Target, septicolysin: MPLRCLKPYVLKEINLKLAEALSIRADLQRKVSQLKERILRNAKIQVDEKPAEDPNELLLDLNQASKELVALVKKINKTNNVLKFDQNNTMADILAEREQLASLRDLYRELAKQATVSQDRYKKLEIKFMPAVDVKTVQKQADDYAKQFRELDVRIQALNWTVDLIE

Starting design, a 74-residue minibinder: MSRRRARFTREQRNFLKALAIAGISPEDAEVVVDRMFERGLTSSAAFLEFVNVVMERPMTLEERLEAVDELAAE

Co-folded model of the target and the binder:
Amino acid sequence: MPLRCLKPYVLKEINLKLAEALSIRADLQRKVSQLKERILRNAKIQVDEKPAEDPNELLLDLNQASKELVALVKKINKTNNVLKFDQNNTMADILAEREQLASLRDLYRELAKQATVSQDRYKKLEIKFMPAVDVKTVQKQADDYAKQFRELDVRIQALNWTVDLIE
Amino acid sequence: MSRRRARFTREQRNFLKALAIAGISPEDAEVVVDRMFERGLTSSAAFLEFVNVVMERPMTLEERLEAVDELAAE
């Protein structure tokens, strides 16, 4: 039995779930961010000081981590674009809808907040203000978007655990 | 009992994680996963359909198992 059949030990015998891949992506993103900071912090040294870390070695680590991150992001994107969420939508389509729901939730929450009038503030300007929207209705719509977001997000997160990453 | 939990396959453990996300207790999730795999409901599509059913209203364990059986009967 050639050992070469066992070399890609994890990839050949166990498929990563999409949820696992997303977690690894987050770890790699943090690693890249931390390496960038460490590299820049060690860019100069005083003549009589020894650097805490060699930035040339950190750059090698960064290049490897960045290569791994790009490779993983490509696989995640491929999986999301191929995976059918329902008859009409891929996972990528549904992720876009979730982002829209979050954006609308945030907008309606902020609209309700901004439309709430404080008399003391505007009295100094000798200008009277009133809400241009029905604040209670706007807040109810914000709550509805938040509910839709949570329900869709639960389905997405649950599905991420049942779907294999396309290698 | 303890051996059954220790012997859940990787795929079954992933379903347990997914059911926990959907708000099902660990004890009930183990029973549901056993029933789903027994009935052949192991695809992501079947799982999503089950999650949609159990998220529509609060359900007892018995009602959840009935939902599994109904989905399996197609």

The site centres on a target helix running through Val154, Arg155, Gln157, Ala158, Trp161 and Thr162. Beside it lie the loop residue Phe85 and a polar patch of Asn15, Lys17 and Glu20. The binder meets this surface with helix 2 (Arg10, Glu11, Asn14, Phe15, Lys17, Ala18, Ile21) and helix 4 (Ser44, Phe47, Leu48, Asn52, Met55).

All the structures and outcomes here are computed, not measured. Substitutions are always in the binder, and each trial is made on and compared with the best design so far, called the template.

## Trial 1: Arg10Leu

In predicted binding, Arg10Leu leaves the binder about on par with the template. Arg10, in helix 2, hydrogen-bonds to the backbone of target Asn15 and forms a salt bridge with target Glu20. Leucine can do neither and finds no steady partner. Those polar links apparently contribute little overall, perhaps because water competes for them. The template keeps Arg10.

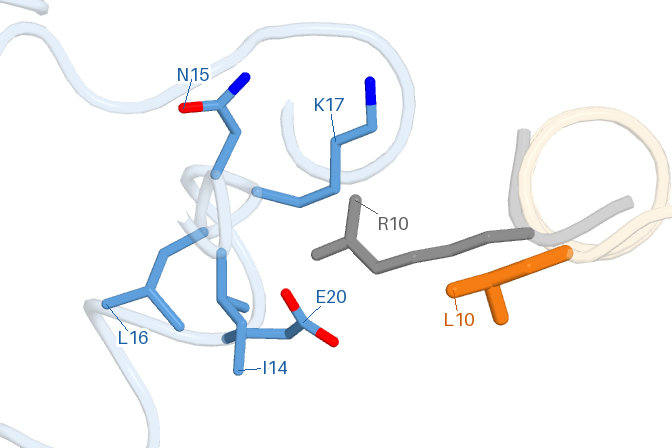
Arg10Leu, with the old side chain in gray, the new one in orange, and target residues including Asn15 and Glu20 in blue. Each close-up shows one of several predicted models, with close polar atoms joined by dashes; the discussion ignores those that don't recur across predictions.

## Trial 2: Lys17Met and Ser44Thr

Together, Lys17Met and Ser44Thr impair predicted binding. In the template, binder Lys17 lies against target Trp161, while Ser44 in helix 4 hydrogen-bonds to both the backbone and side chain of target Thr162. Methionine removes a charge, and threonine keeps the hydroxyl but adds a branch. The variant cannot be placed reliably on the target, and either change could be responsible. Neither is kept.

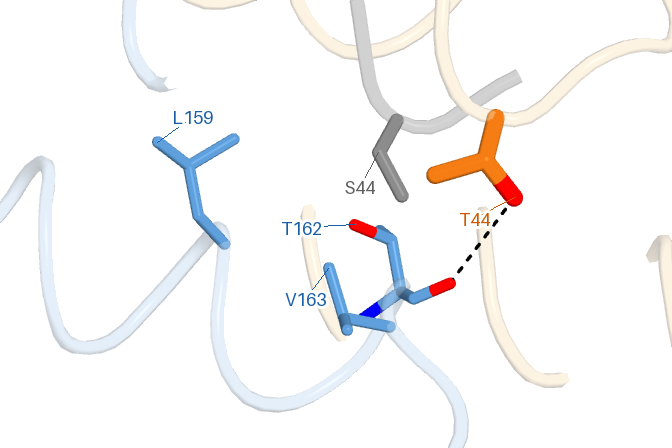
Ser44Thr beside target Leu159, Thr162 and Val163.

## Trial 3: Asn14Asp and Ala22Arg

Asn14Asp plus Ala22Arg, set against the template, comes out worse in the prediction. Asn14 rests on target Lys17 and Trp161, and Ala22, further along helix 2, only grazes target Val154. Aspartate might seem a natural partner for the lysine, but the variant has no dependable binding geometry. Burying a new charge or crowding position 22 could each be costly. The template is unchanged.

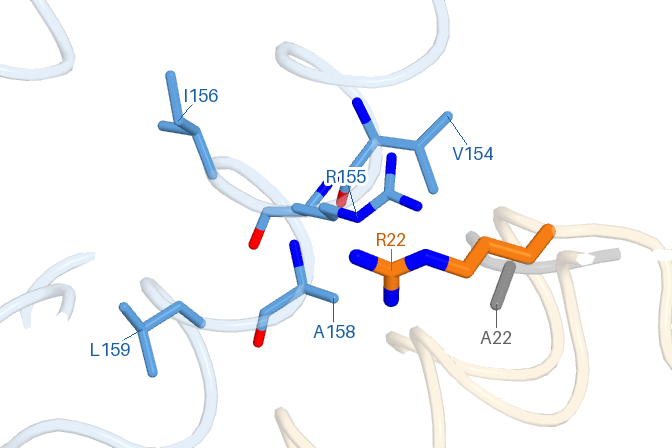
Ala22Arg overlaid on the template's pose, near target Val154, Arg155 and Ala158.

## Trial 4: Asn52Glu

If the binder acquires Asn52Glu, the complex is expected to be less stable. Asn52 in helix 4 lies against target Arg155 and hydrogen-bonds to it. Glutamate could in principle make a salt bridge there, yet no convincing complex emerges. Its extra length may suit the spacing poorly, so opposite charges alone are no guarantee. Asn52 stays.

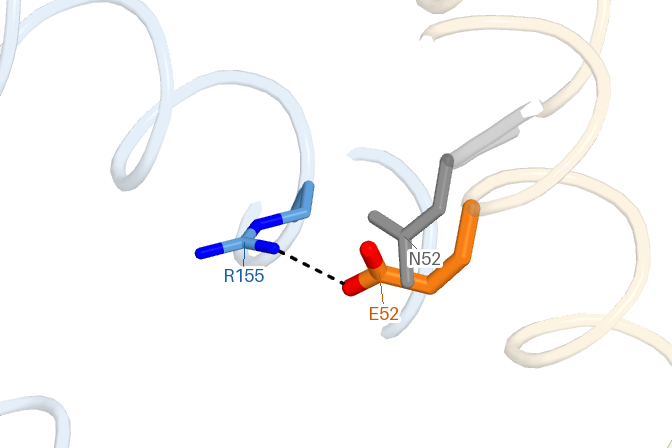
Asn52Glu next to target Arg155.

## Trial 5: Leu48Ile and Asn52Glu

For predicted binding, Leu48Ile with Asn52Glu makes the binder inferior to the template. Leu48 normally touches target Phe85, one helical turn from the link between Asn52 and target Arg155. As with glutamate alone, the binder's placement becomes uncertain. Isoleucine evidently does not rescue Asn52Glu, though this says little about its own effect. Both are dropped.

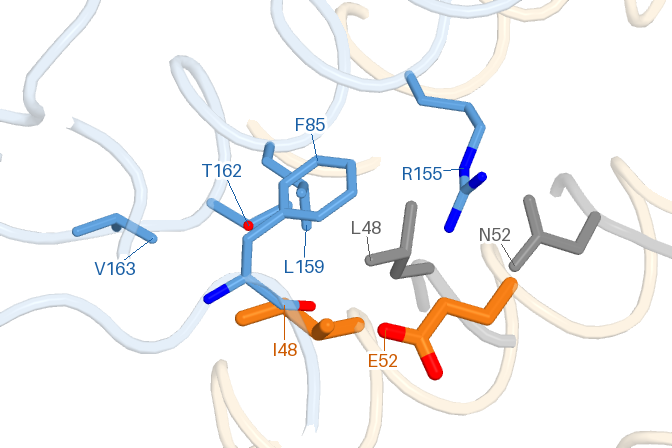
Leu48Ile and Asn52Glu with target Phe85, Arg155 and Leu159.

## Trial 6: Asn14Trp and Lys17Glu

The combination of Asn14Trp and Lys17Glu weakens modelled binding. Both original side chains touch target Trp161, and Asn14 also meets the target's Lys17. The variant brings a bulky ring and a reversed charge to that small area, and it settles into no trustworthy pose. Crowding is plausible but cannot be separated from the charge effect. Neither change goes forward.

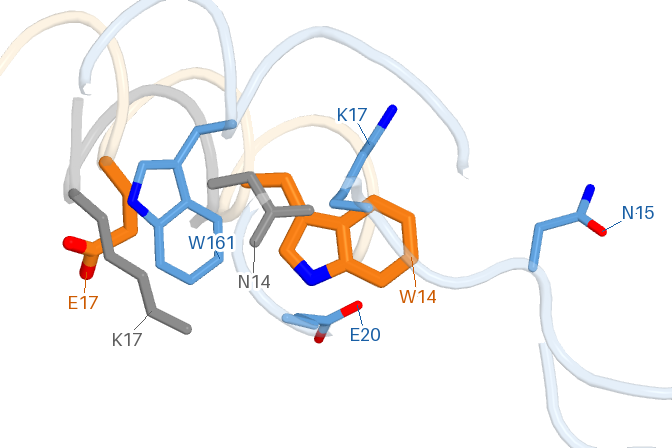
Asn14Trp and Lys17Glu with target Asn15, Lys17, Glu20 and Trp161.

## Trial 7: Ser44Leu

Compared with the template, Ser44Leu is computed to bind worse. Leucine has no hydroxyl to take over serine's hydrogen bonding with target Thr162, and it needs considerably more room. Either could matter, but the modelled complex is too uncertain to show which. The template retains Ser44.

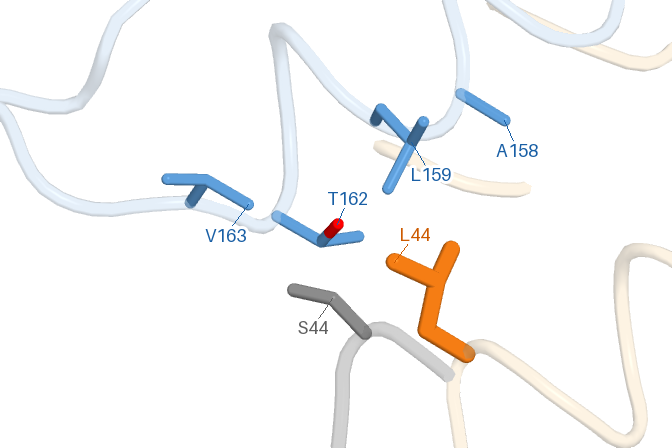
Ser44Leu among target Ala158, Leu159, Thr162 and Val163.

## Trial 8: Arg10Ser

With Arg10Ser, the complex is predicted to be about as stable as before. The short serine loses the links to target Asn15 and Glu20 and makes no lasting replacement. A hydrophobic residue and a small polar one have now given the same answer, suggesting that this template depends little on position 10. With nothing gained, Arg10 remains.

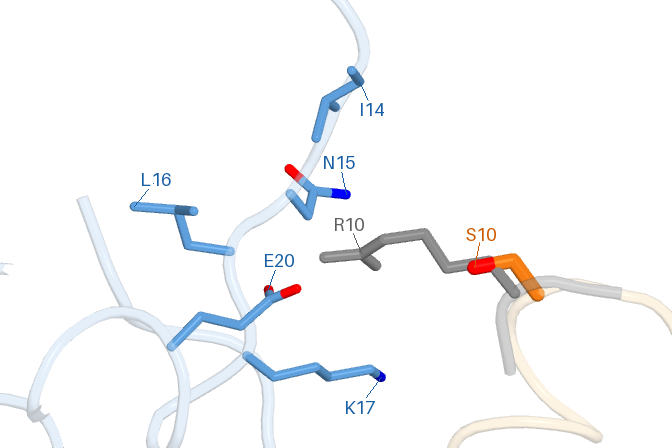
Arg10Ser near target Asn15, Lys17 and Glu20.

## Trial 9: Arg10Tyr and Ala18His

Arg10Tyr and Ala18His make a poorer predicted binder than the template, with no well-defined pose. Tyrosine replaces the arginine that reaches target Asn15 and Glu20, while histidine puts a ring where Ala18's methyl meets target Ala158. Given the tolerance at position 10, crowding at 18 is the likelier explanation, although neither change is tested alone. Both are discarded.

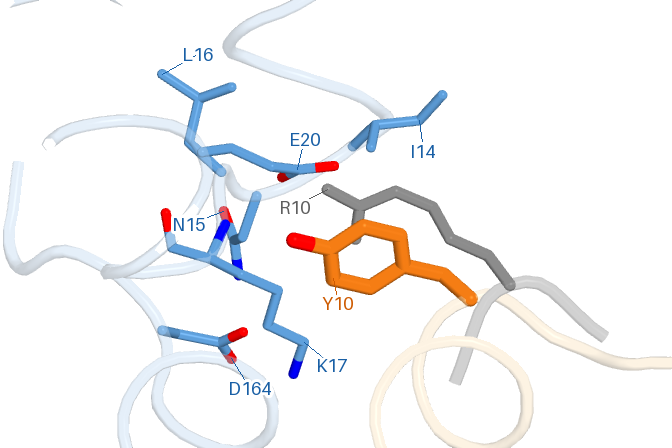
Arg10Tyr overlaid on the template's pose, with target Asn15, Glu20 and Asp164.

## Trial 10: Met55Asn

Met55Asn reduces computed binding. Met55 in helix 4 lies across target Val154 and Arg155, where a long, flexible, nonpolar chain can cover both the valine and the arginine's hydrocarbon stem. Asparagine is shorter and polar, so it probably gives up that coverage, though the variant's position is too uncertain to confirm this. Met55 stays.

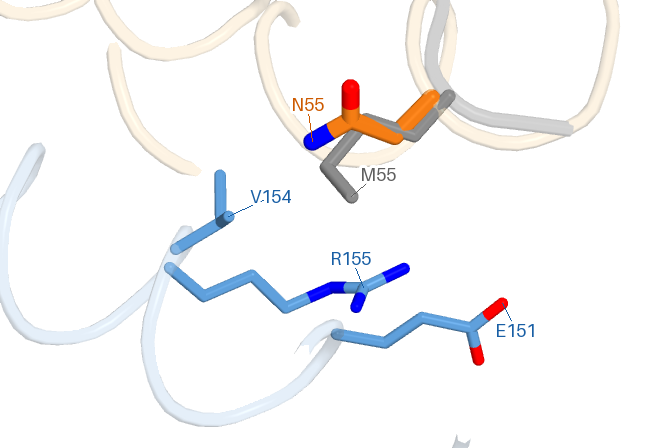
Met55Asn overlaid on the template's pose, beside target Glu151, Val154 and Arg155.

## Trial 11: Asn14Ser

Against the template, Asn14Ser comes out far better in predicted binding. Serine keeps the contact with target Lys17 but no longer reaches target Trp161.

Helix 4 changes its contacts too. Val51 now meets target Leu159, and Asn52 hydrogen-bonds to the backbone of target Phe85. Meanwhile, Ser44 loses a hydrogen bond to target Thr162, and Leu48 leaves Phe85. The smaller residue may let the whole binder seat differently, so the benefit need not be local. Ser14 enters the template.

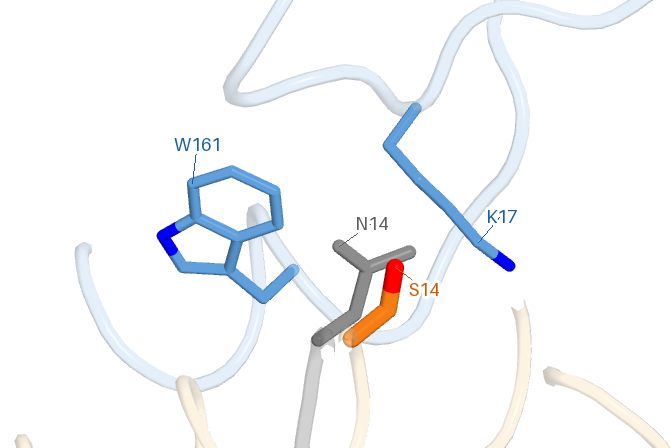
Asn14Ser with target Lys17 and Trp161.

## Trial 12: Ile21Val

Once the binder carries Ile21Val, the modelled complex is less stable. Ile21 in helix 2 spans target Val154, Gln157 and Ala158, whereas valine, one carbon smaller, reaches only the last two. Helix 4 regains its earlier contacts with target Thr162, Phe85 and Arg155, but loses the two that arrived with Ser14. The shorter reach, the rearrangement or both may explain the loss in this template, which keeps Ile21.

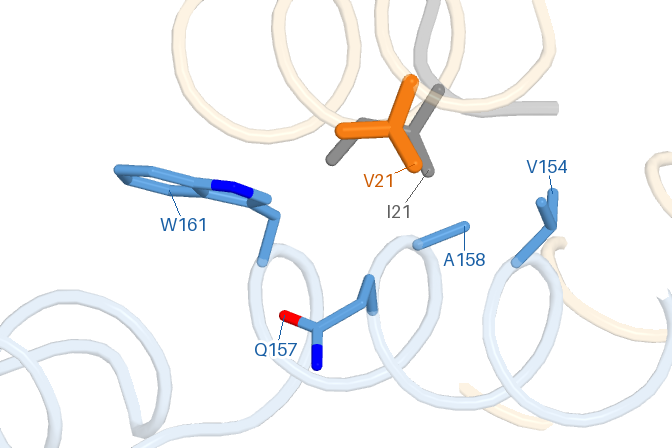
Ile21Val against target Val154, Gln157 and Ala158.

## Trial 13: Ala18Gly

In modelled binding, Ala18Gly makes the binder superior to the template. Alanine sits against target Ala158, while glycine only brushes that residue and target Trp161. Binder Phe47 now meets Ala158 and Leu48 returns to target Phe85.

The gain comes even though Val51 leaves target Leu159, Asn52 loses its bond to the Phe85 backbone, and Arg10 approaches the like charge of target Lys17. Glycine usually costs helix stability, but removing the methyl may let larger neighbours fit better. Gly18 is carried forward.

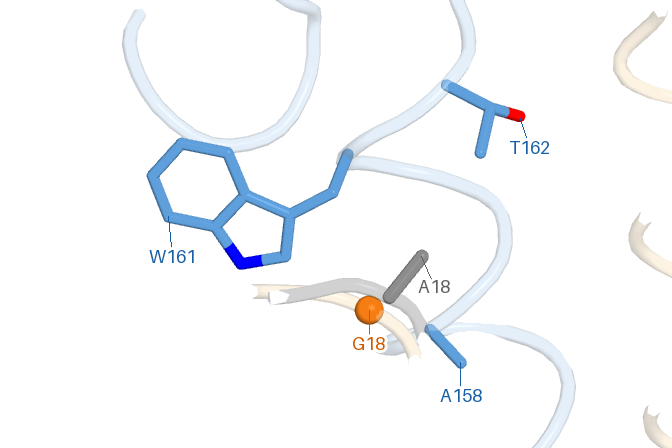
Ala18Gly facing target Ala158, Trp161 and Thr162.

## Trial 14: Ile21Val and Ser44Pro

Pairing Ile21Val with Ser44Pro improves predicted binding. By now Ile21 touches only target Gln157 and Ala158, and valine preserves both contacts. Ser44 merely skims the target, whereas proline's compact ring rests on target Thr162 and Val163.

That new packing is an attractive explanation, especially as valine alone lost ground earlier. However, the template has since gained Gly18, so the credit cannot be firmly assigned. Both substitutions join the template.

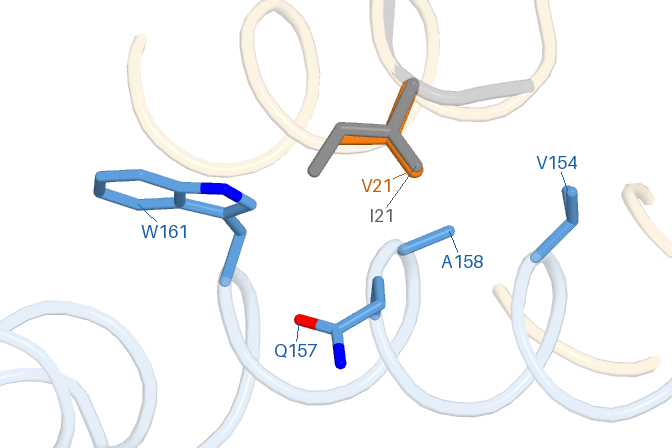
Ile21Val with target Val154, Gln157, Ala158 and Trp161.

## Trial 15: Ser14Arg

Relative to the template, Ser14Arg is predicted to bind far worse. Arginine still touches target Lys17 and adds a salt bridge to target Glu20, but it also places a positive charge beside that lysine. Binder Arg10 moves away from the lysine, losing its hydrogen bond to the target Asn15 backbone and the salt bridge it now makes with target Asp164. Repulsion and displacement seem to outweigh the new ion pair. Ser14 stays.

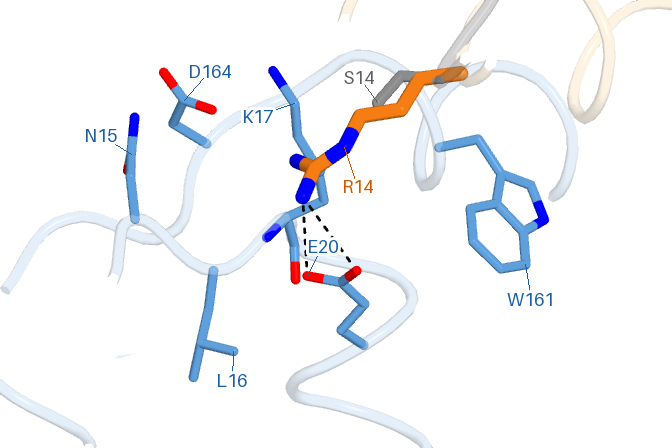
Ser14Arg among target Asn15, Lys17, Glu20 and Asp164.

## Trial 16: Leu48Ile

Given Leu48Ile alone, the complex is expected to be less stable. Both isomers touch target Phe85, Arg155 and Leu159, so the contacts do not explain the difference. Isoleucine branches closer to the backbone, which may suit the helix or the local packing less well. The template keeps leucine.

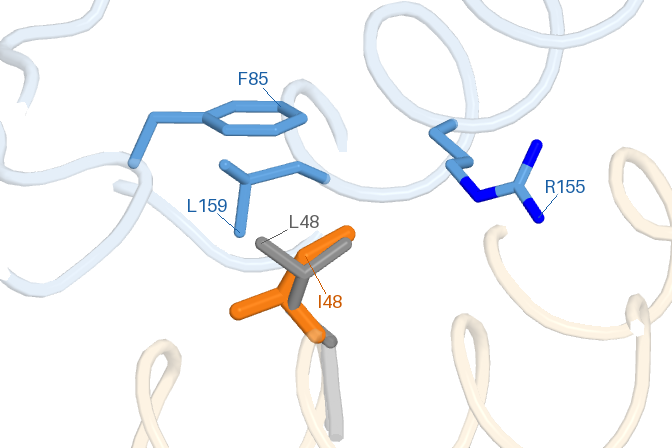
Leu48Ile against target Phe85, Arg155 and Leu159.

## Trial 17: Ala22Trp

For computed binding, Ala22Trp leaves the binder far inferior to the template. Tryptophan turns alanine's glancing approach to target Val154 into real packing, but Leu48 loses contact with target Arg155. The large ring may disturb how the helices seat, although these contact changes hardly account for so large a drop. Ala22 is retained.

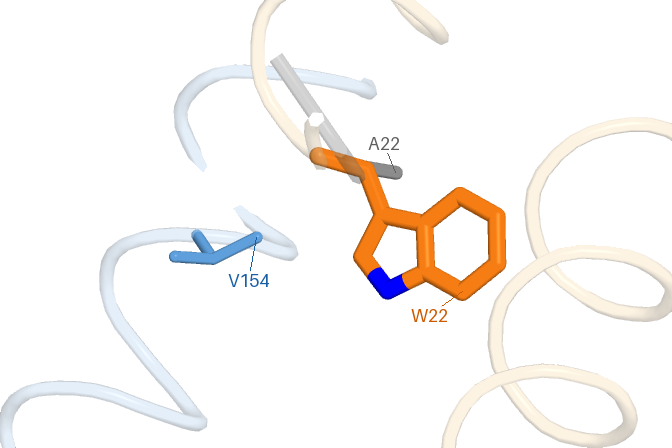
Ala22Trp beside target Val154.

## Trial 18: Ala22Val

Ala22Val scarcely moves predicted binding. The new valine only grazes target Val154 and Ala158. Binder Val21 gains contact with Val154 while Leu48 loses target Arg155, possibly an even trade. That same loss accompanies tryptophan, which points toward the ring's bulk as the cause of its penalty. The template stays as it is.

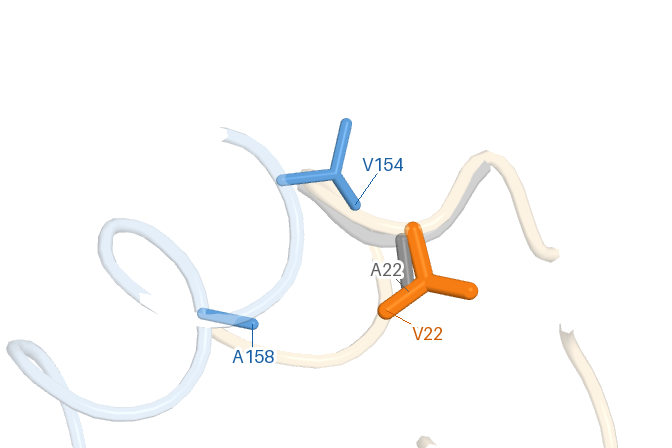
Ala22Val near target Val154 and Ala158.

## The resulting design

The best design is the one from trial 14, carrying Asn14Ser, Ala18Gly, Ile21Val and Ser44Pro. It is predicted to bind far better than the start, and its interface is modelled with confidence.

Final sequence: MSRRRARFTREQRSFLKGLAVAGISPEDAEVVVDRMFERGLTSPAAFLEFVNVVMERPMTLEERLEAVDELAAE

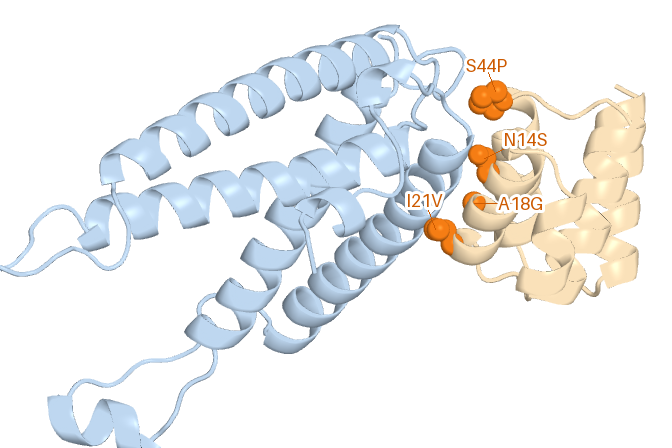
The whole final complex, with the target in pale blue, the binder in pale orange and the side chains that differ from the start as orange spheres.

The predictions favor a mostly nonpolar face along the target helix. On binder helix 4, Phe47 covers target Ala158, Leu159 and Thr162, Leu48 meets target Phe85, Arg155 and Leu159, and Met55 spans target Glu151, Val154 and Arg155. Neutral Asn52 supplies a hydrogen bond to that arginine. From helix 2, Phe15 rests on target Thr162, binder Lys17 lies on target Trp161, and Glu11 pairs with target Lys17. The case for Glu11, Phe15 and Phe47 rests on contacts alone, since none is varied.

Around these contacts, the predictions favor small binder side chains: serine at 14, glycine at 18, and alanine or valine at 22. Val21 and Pro44 are supported as a pair alongside Gly18, while position 10 tolerates leucine or serine, at least in the starting design. The substitutions to avoid are arginine at 14, tryptophan at 22, leucine at 44, isoleucine at 48, glutamate at 52 and asparagine at 55. On this surface, leaving both helices room to settle appears to count for more than adding bulk or another salt bridge.